# Fitting a helical minibinder to a Lentzea transcriptional activator domain

A surface that mixes hydrophobic side chains with charged ones poses a double problem: a binder must cover the nonpolar groups while leaving the charges with water or a suitable partner. The target here, from a transcriptional activator domain-containing protein of Lentzea, offered such a surface, with valine, tyrosine and leucines lying among arginines and glutamates.

Target sequence: MCEAEITEVRARYVHNLLALGELRLVTADPVQAWRLADRALRLEPFEPRGHRLALAAALRARNPQRTAETRARVLDSLRQLGVRPDPATEILLRQSVSS

Starting minibinder, 90 residues: MSHAERFREFFRFVRAEVASAEEEEEEEEDDDDDDDDAEIDYEAVVSEGSRLISNGLMSKKEVIEVLKEERGDLSPEVFEELIARFAEAD

This is the structural model for those sequences.
């Protein structure tokens, strides 16, 4: 399998993981939603949809350690890209700070 | 590459990723709903195969044939459940 086909397959899997994770969050299973987002981010660490899902899921699960780890992971990715978070990600990042 | 070949590679990729994730988990205290957990492991395959069928890019028979050819080490319970998901896609 050539590299272009591997890249396409990985992207499609990531898309499916994130779609499934968003459904899990809606059906009140934030632990599984986070696991799906974590899986997706291991494959595509800079995907904003994955960042938002992981943050929202960690917050919904009310797990402070996981929330802090997820926040750090997202901020590190944004720093590596040299970009600011989009507005939806920024809201979640603010919510992830201990208040 | 045909859609069947692309789906085959997708399924192989997913099996490898699911197997990797399963090696990391502790299983001792979460025994009561194993069926649901097994289904979530392969829901990405169901979603992708269903998309291909709905868009007319593959037939249900072609999807099932790929799953049978690439079954690998899947348990009979997981494999039969996966096949059943597409048998009901009519």
């Amino acid at each position: 399998m050539c590299e272009a086909e591997i890249t396409e397959v990985r992207a499609r899997y990531v898309h499916n993981l994130l779609a499934l994770g968003e459904l899990r969050l809606v059906t009140a299973d934030p632990v599984q939603a986070w696991r799906l987002a974590d899986r997706a981010l291991r494959l595509e660490p800079f995907e904003p949809r994955g960042h938002r899902l992981a943050l929202a899921a960690a917050l919904r699960a009310r797990n402070p350690q996981r929330t802090a780890e997820t926040r750090a992971r997202v901020l590190d990715s944004l720093r590596q890209l040299g970009v600011r978070p989009d507005p939806a990600t920024e809201i979640l990042l603010r919510q992830s700070v201990s208040s | 590459m045909s859609h069947a070949e692309r789906f085959r590679e997708f399924f192989r990729f997913v099996r490898a990723e699911v197997a990797s994730a399963e090696e990391e988990e502790e299983e001792e205290e979460d025994d009561d709903d194993d069926d649901d957990d097994a289904e979530i492991d392969y829901e990405a395959v169901v979603s992708e195969g269903s998309r291909l069928i709905s868009n007319g890019l593959m037939s249900k028979k072609e999807v099932i044939e790929v799953l049978k050819e690439e079954r690998g080490d899947l348990s009979p319970e997981v494999f039969e459940e996966l096949i059943a998901r597409f048998a009901e896609a009519d």

All structures and binding outcomes were computational estimates, and none was measured. Each variant was made from the best design so far, called the parent sequence, and compared with it. Mutations always refer to the binder.

## The first helix and the target's tyrosine

The first variant was F10W+E17R+A44T+R51K. On the binder's first helix, F10 lay against target V9, R12 and Y13, and E17 against target Y13 and L43. On its second helix, A44 touched target Y13, and R51 stood near the like charge of target R12. With these mutations, the predicted hold on the target loosened sharply. No reliable bound arrangement emerged, so the loss could not be traced to any one change.

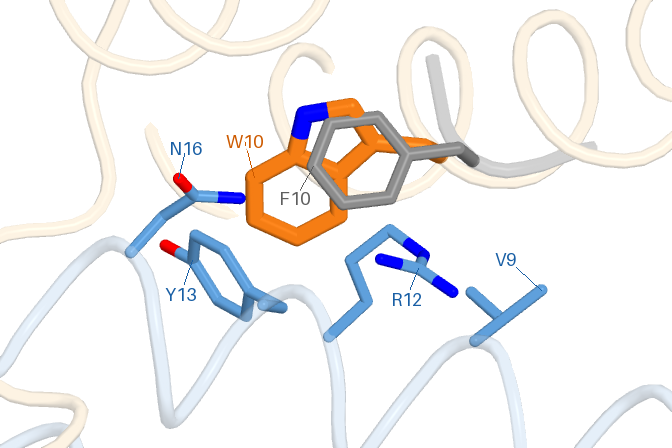
F10W is overlaid on the parent pose beside target V9, R12, Y13 and N16, with the old side chain gray, the new one orange and target residues blue. Each close-up shows one of several predicted models, with close polar atoms joined by dashes; the text counts only contacts that most of the models share.

V14M+E17V changed two first-helix residues that rested on target Y13, with E17 also reaching target L43. With the pair in place, predicted binding fell steeply, and the binder found no settled position. Methionine may have crowded the tyrosine, or the branched valine may have suited the helix poorly.

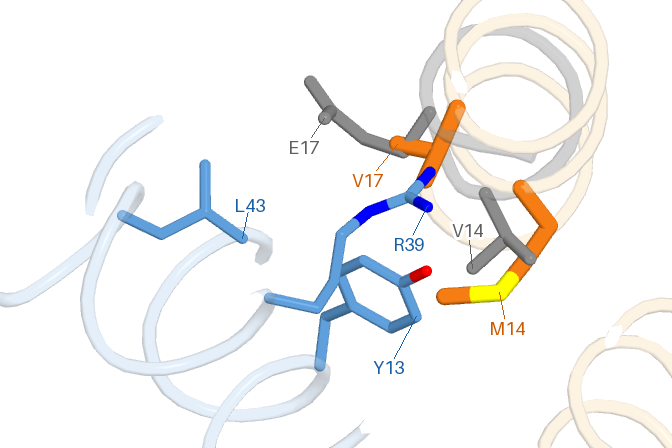
V14M+E17V is overlaid on the parent pose near target Y13, R39 and L43.

F10V alone removed the ring that contacted target V9, R12 and Y13. Here the mutation greatly lowered computed binding, leaving no dependable model of the complex. Valine is hydrophobic but short, which suggested that this position needed the reach and flat face of phenylalanine.

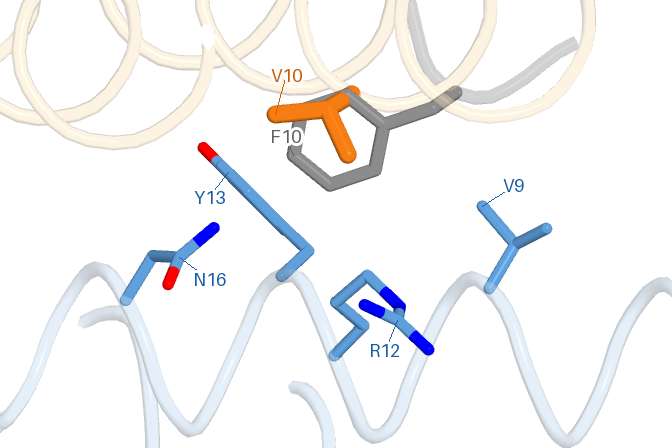
F10V is shown with target V9, R12, Y13 and N16.

V14P+E17V again replaced two neighbours of target Y13. Compared with the parent sequence, it produced much looser predicted binding and an uncertain placement. Proline lacks the amide hydrogen used in helical hydrogen bonding and may have distorted the first helix, although its effect was not separated from that of E17V.

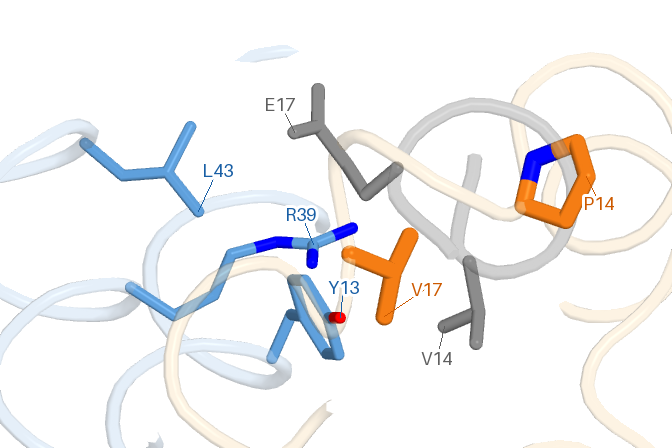
V14P+E17V is superimposed on the parent pose beside target Y13, R39 and L43.

E9S+F10Y+I40M+E48V involved both helices. Besides altering F10, it replaced E9, which touched target M1; I40, which met target R24, Q32 and L36; and E48, which formed a salt bridge with target R12. With these changes, the modelled grip weakened drastically. No trustworthy contacts could be read, though the removed charge and the hydroxyl added at position 10 were both plausible costs.

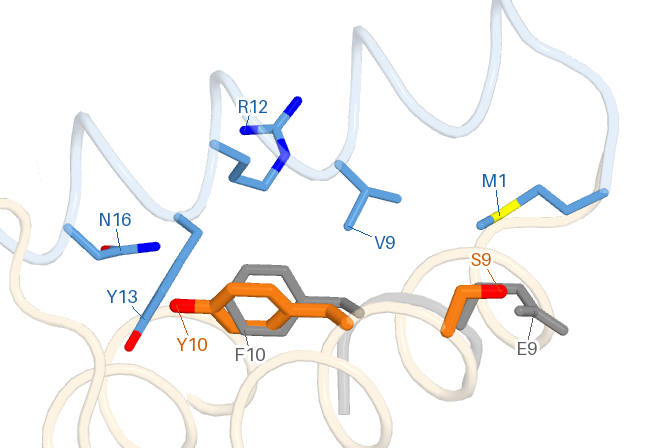
E9S+F10Y is overlaid on the parent pose with target M1, V9, R12, Y13 and N16.

F13Y added a hydroxyl to the binder ring lying against target V9, R10 and Y13. With it in place, predicted binding rose. The tyrosine kept the same partners, while binder I40 lost contact with target Q32, so the contacts did not explain the gain. A polar tip may have suited a ring bordering an arginine. This variant became the parent sequence.

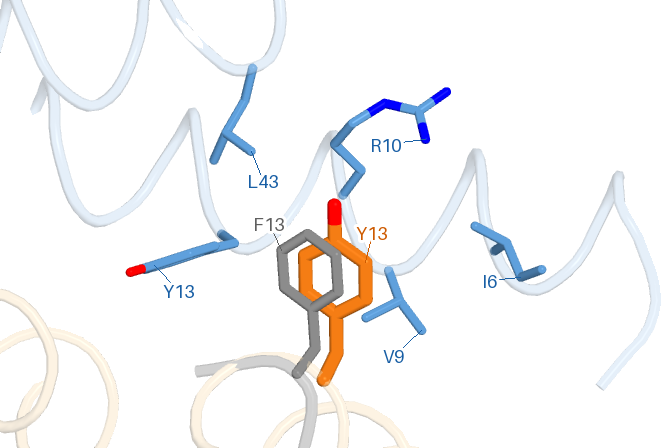
Binder F13Y is shown among target I6, V9, R10, Y13 and L43.

## The amino-terminal edge and the acidic second helix

In E9L+D34Q, the old glutamate had touched target M1, whereas the aspartate had no lasting partner on the target. Here the pair raised predicted binding. Binder L9 lay against target M1, and Q34 stayed free. Relative to the parent sequence, binder M1, F10 and D41 gained packing against target E5, V9 and R39, respectively. Leucine plausibly suited a methionine neighbour better than glutamate had, but neither mutation was tested alone. Both were carried forward.

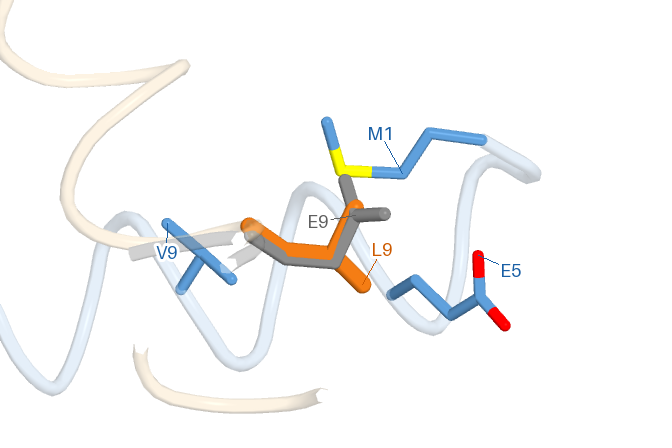
E9L is shown beside target M1, E5 and V9.

Y13H+E43I replaced the binder tyrosine covering target V9, R10 and Y13, together with a glutamate that only grazed target L20 and R24. Against the parent sequence, it produced far looser computed binding, with no well-defined complex. The smaller, more polar histidine may have covered the patch poorly, though E43I could also have contributed.

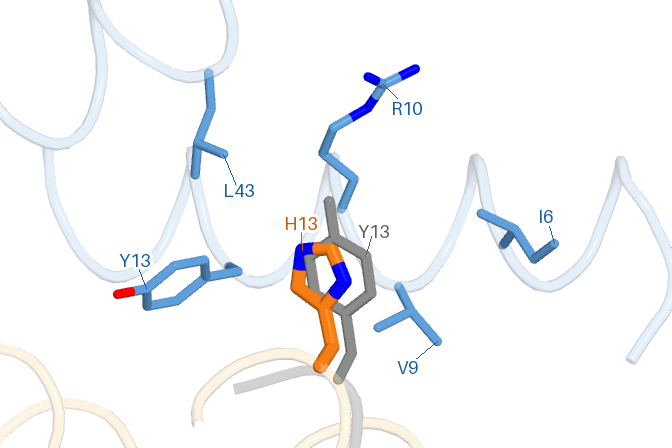
Binder Y13H is shown with target I6, V9, R10, Y13 and L43.

M1A+D36E shortened the binder's first residue, which touched target E5, and lengthened an aspartate salt-bridged to target R35. With these mutations, the predicted hold loosened. Neither new residue kept a steady contact. Binder D41 also lost its packing against target R39, and binder E48 its backbone hydrogen bond to target N16. Conserving a charge was apparently not enough to conserve its salt bridge.

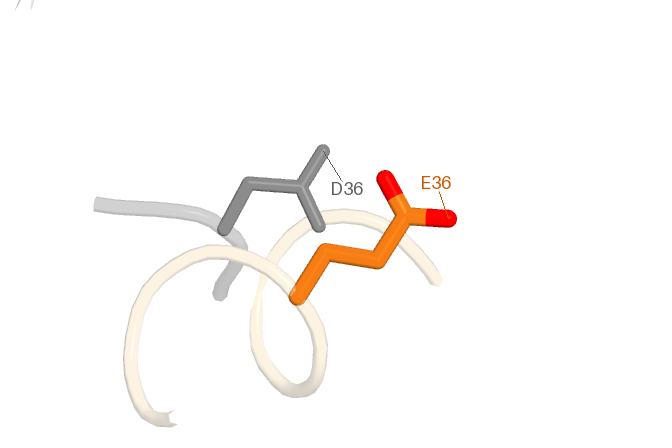
D36E is shown with the old binder laid onto the new pose and no target residue close enough to draw.

M1I+E48D changed the same terminal methionine and a glutamate that lay against target R12 and hydrogen-bonded to target N16. With both in place, expected binding fell sharply, and the binder could not be placed reliably. Aspartate, one methylene shorter, may have failed to reach those partners, but a cost from M1I remained possible.

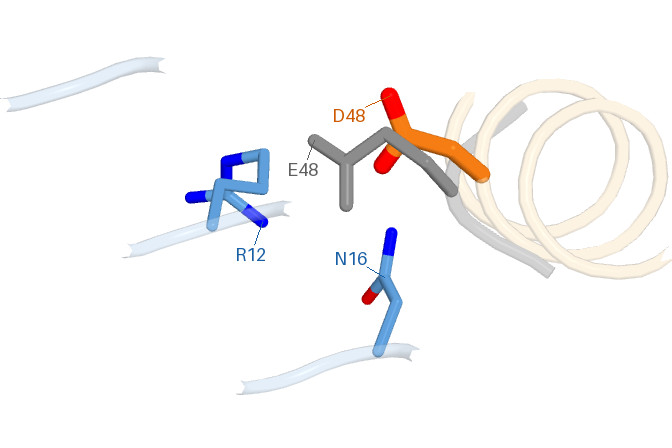
E48D is shown beside target R12 and N16.

D33E+D36E+A44V+R51W ran along the second helix. Both aspartates formed salt bridges with target R35, A44 touched target Y13 and L17, and R51 sat near target R12. Here the combination lowered predicted binding. Binder E33 still touched target R35, but the salt bridges were gone. Binder V44 met target Y13 and L20, W51 lay against target R12, and packing elsewhere was both gained and lost. The broken ion pairs may have outweighed the new nonpolar contacts.

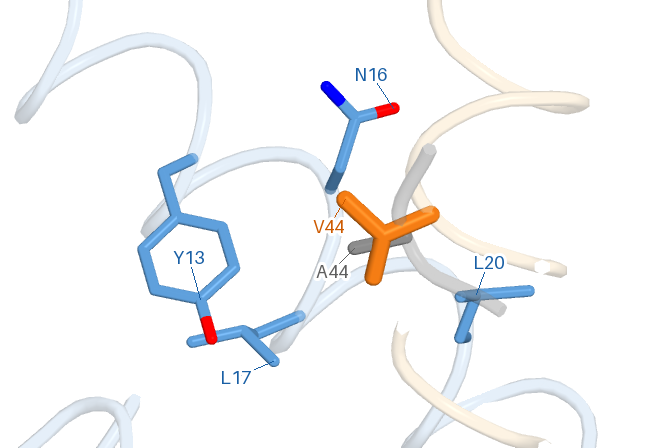
A44V is shown with target Y13, N16, L17 and L20.

Y13M+D36F+A44W+E48R replaced the binder ring over target V9, R10 and Y13, the acid paired with target R35, the alanine beside target Y13 and L17, and the glutamate at target R12 and N16. Compared with the parent sequence, it produced much weaker modelled binding and no credible docking. Lost aromatic packing, crowding by tryptophan and repulsion between arginines were all possible causes.

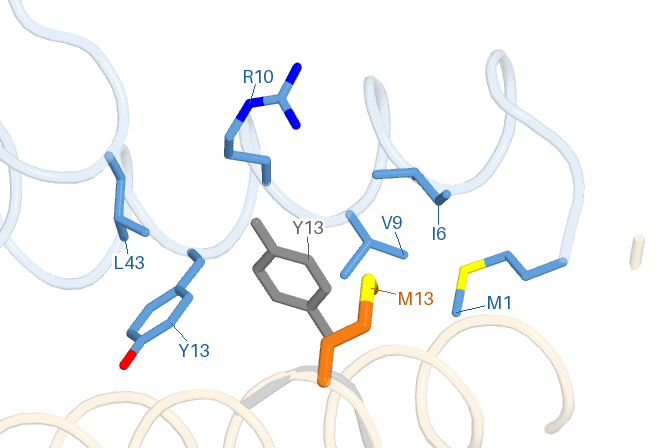
Binder Y13M is overlaid on the parent pose near target V9, R10, Y13 and L43.

## The connecting loop and the seam between helices

A21V+D41M altered a loop alanine that brushed target R39 and a second-helix aspartate that hydrogen-bonded to target Y13 and formed a salt bridge with target R39. With this pair, the predicted hold tightened. Binder V21 now rested against target R39, and M41 against target Y13. Binder E43 gained packing with target L20, while binder E17 drew away from target L43. Nonpolar contact may have repaid the lost polar bonds, which carry a cost in shedding water. Both mutations entered the parent sequence.

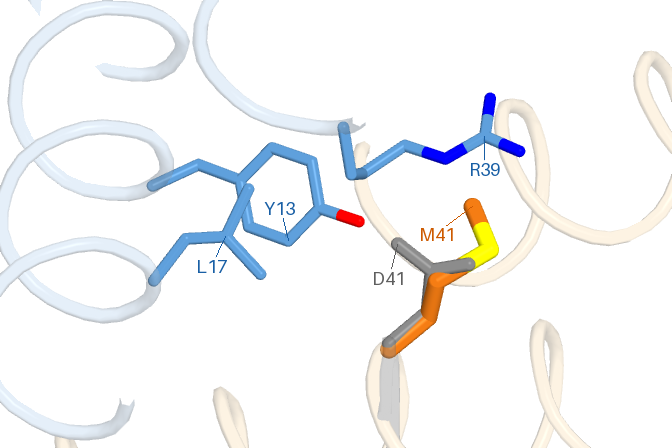
D41M is shown with target Y13, L17 and R39.

A44V+N55K enlarged the alanine touching target Y13 and put a positive charge at a position with no persistent target contact. With these in place, computed binding fell steeply, and the binding geometry became uncertain. The earlier contacts offered no clear explanation, although crowding or added positive charge facing an arginine-rich target might have mattered.

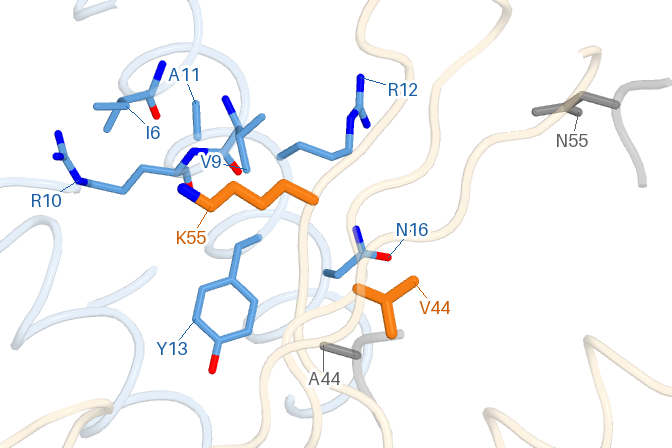
A44V+N55K is superimposed on the parent pose, with target residues including V9, R12, Y13 and N16.

R6M+V14A+E17Q+A44V replaced an arginine salt-bridged to target E8, the valine and alanine flanking target Y13, and a glutamate that by then only skimmed target Y13 and L43. Here the set raised predicted binding. Binder M6 lay against target E8; A14, Q17 and V44 all touched target Y13; and V44 also reached target L17. Binder L9 gained contact with target E5, while binder I40, M41 and E43 lost packing with target R35, Y13 and L20, respectively. Since A44V had also appeared in less favourable variants, its effect could not be judged apart from its companions. Perhaps shrinking position 14 made room for growth at position 44. All four mutations were kept.

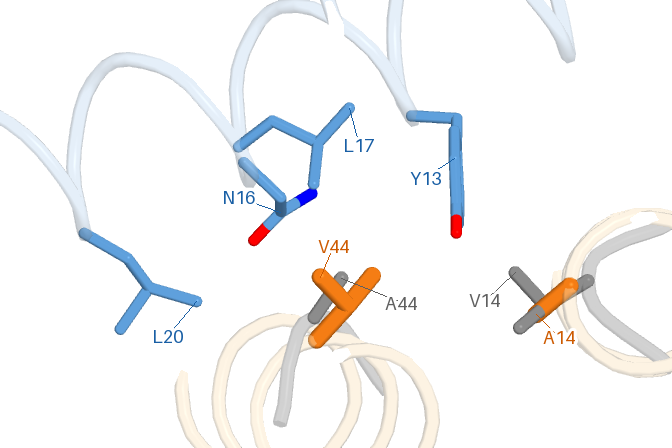
V14A+A44V is shown with target Y13, N16, L17 and L20.

## The second helix beside target R12

E48P+R51Q removed the glutamate that formed a salt bridge with target R12 and a hydrogen bond with target N16, along with the binder arginine near target R12. Relative to the parent sequence, it produced far looser predicted binding, without a convincing bound structure. Proline could replace neither side-chain interaction and may also have bent the helix.

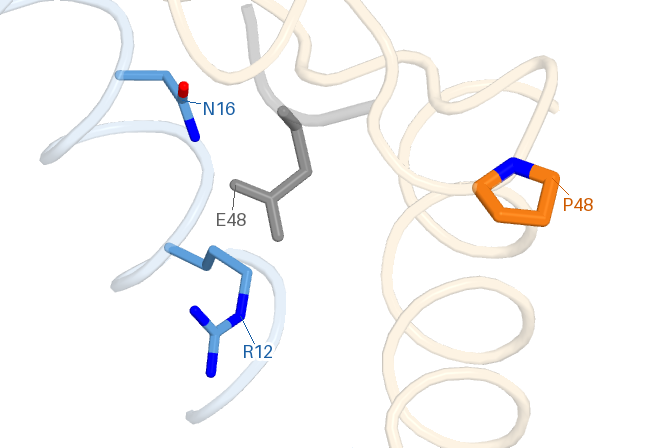
E48P is overlaid on the parent pose beside target R12 and N16.

R51L alone removed the like charge beside target R12. With this mutation, the predicted hold loosened. Binder L51 made no steady target contact, and binder E48 lost its packing against target R12, although binder M6 gained contact there and binder E25 formed a salt bridge with target R39. Binder R51 may have helped to position E48, one helical turn away. The parent sequence was retained.

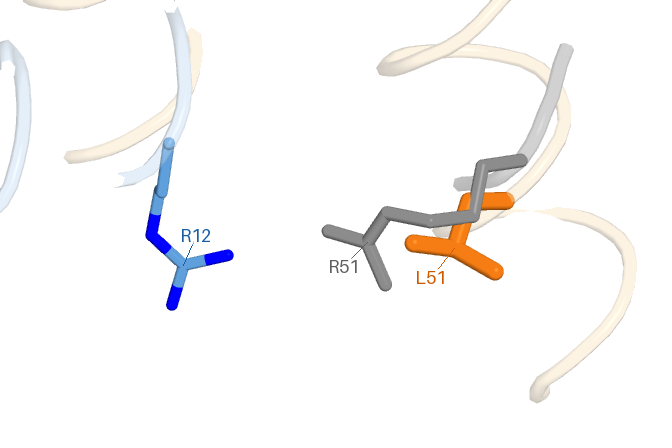
R51L is shown beside target R12.

## The interface as a whole

The best design carried R6M+E9L+F13Y+V14A+E17Q+A21V+D34Q+D41M+A44V. It was predicted to bind far better than the starting design, through a confidently modelled interface.

Final sequence: MSHAEMFRLFFRYARAQVASVEEEEEEEEDDDDQDDDAEIMYEVVVSEGSRLISNGLMSKKEVIEVLKEERGDLSPEVFEELIARFAEAD

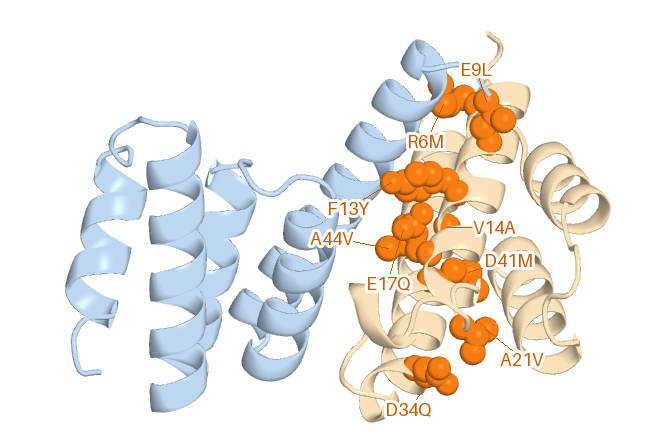
The whole final complex is shown with the target pale blue, the binder pale orange and side chains that differ from the start as orange spheres.

The predictions favoured a binder that surrounded target Y13 with both helices. On the first, the clearest preferences were phenylalanine at position 10 and tyrosine at position 13, each supported by a single mutation. Binder A14, Q17 and V44 completed the enclosure, although they were favoured only as a group with M6. Nonpolar side chains at binder positions 1, 6 and 9 covered the target's amino-terminal edge, and binder I40 met target L36.

Around this centre, the predictions favoured acids of the right length: binder D36 and D37 for target R35 and R39, and binder E48 for target R12 and N16, the latter also hydrogen-bonded by binder S47. They argued against replacing binder F10, or exchanging R51 for leucine merely to relieve an apparent repulsion. On the weaker evidence of combined mutations, they also disfavoured proline in either helix, histidine or methionine at binder position 13, and any of the replacements tried for binder M1, D36 or E48.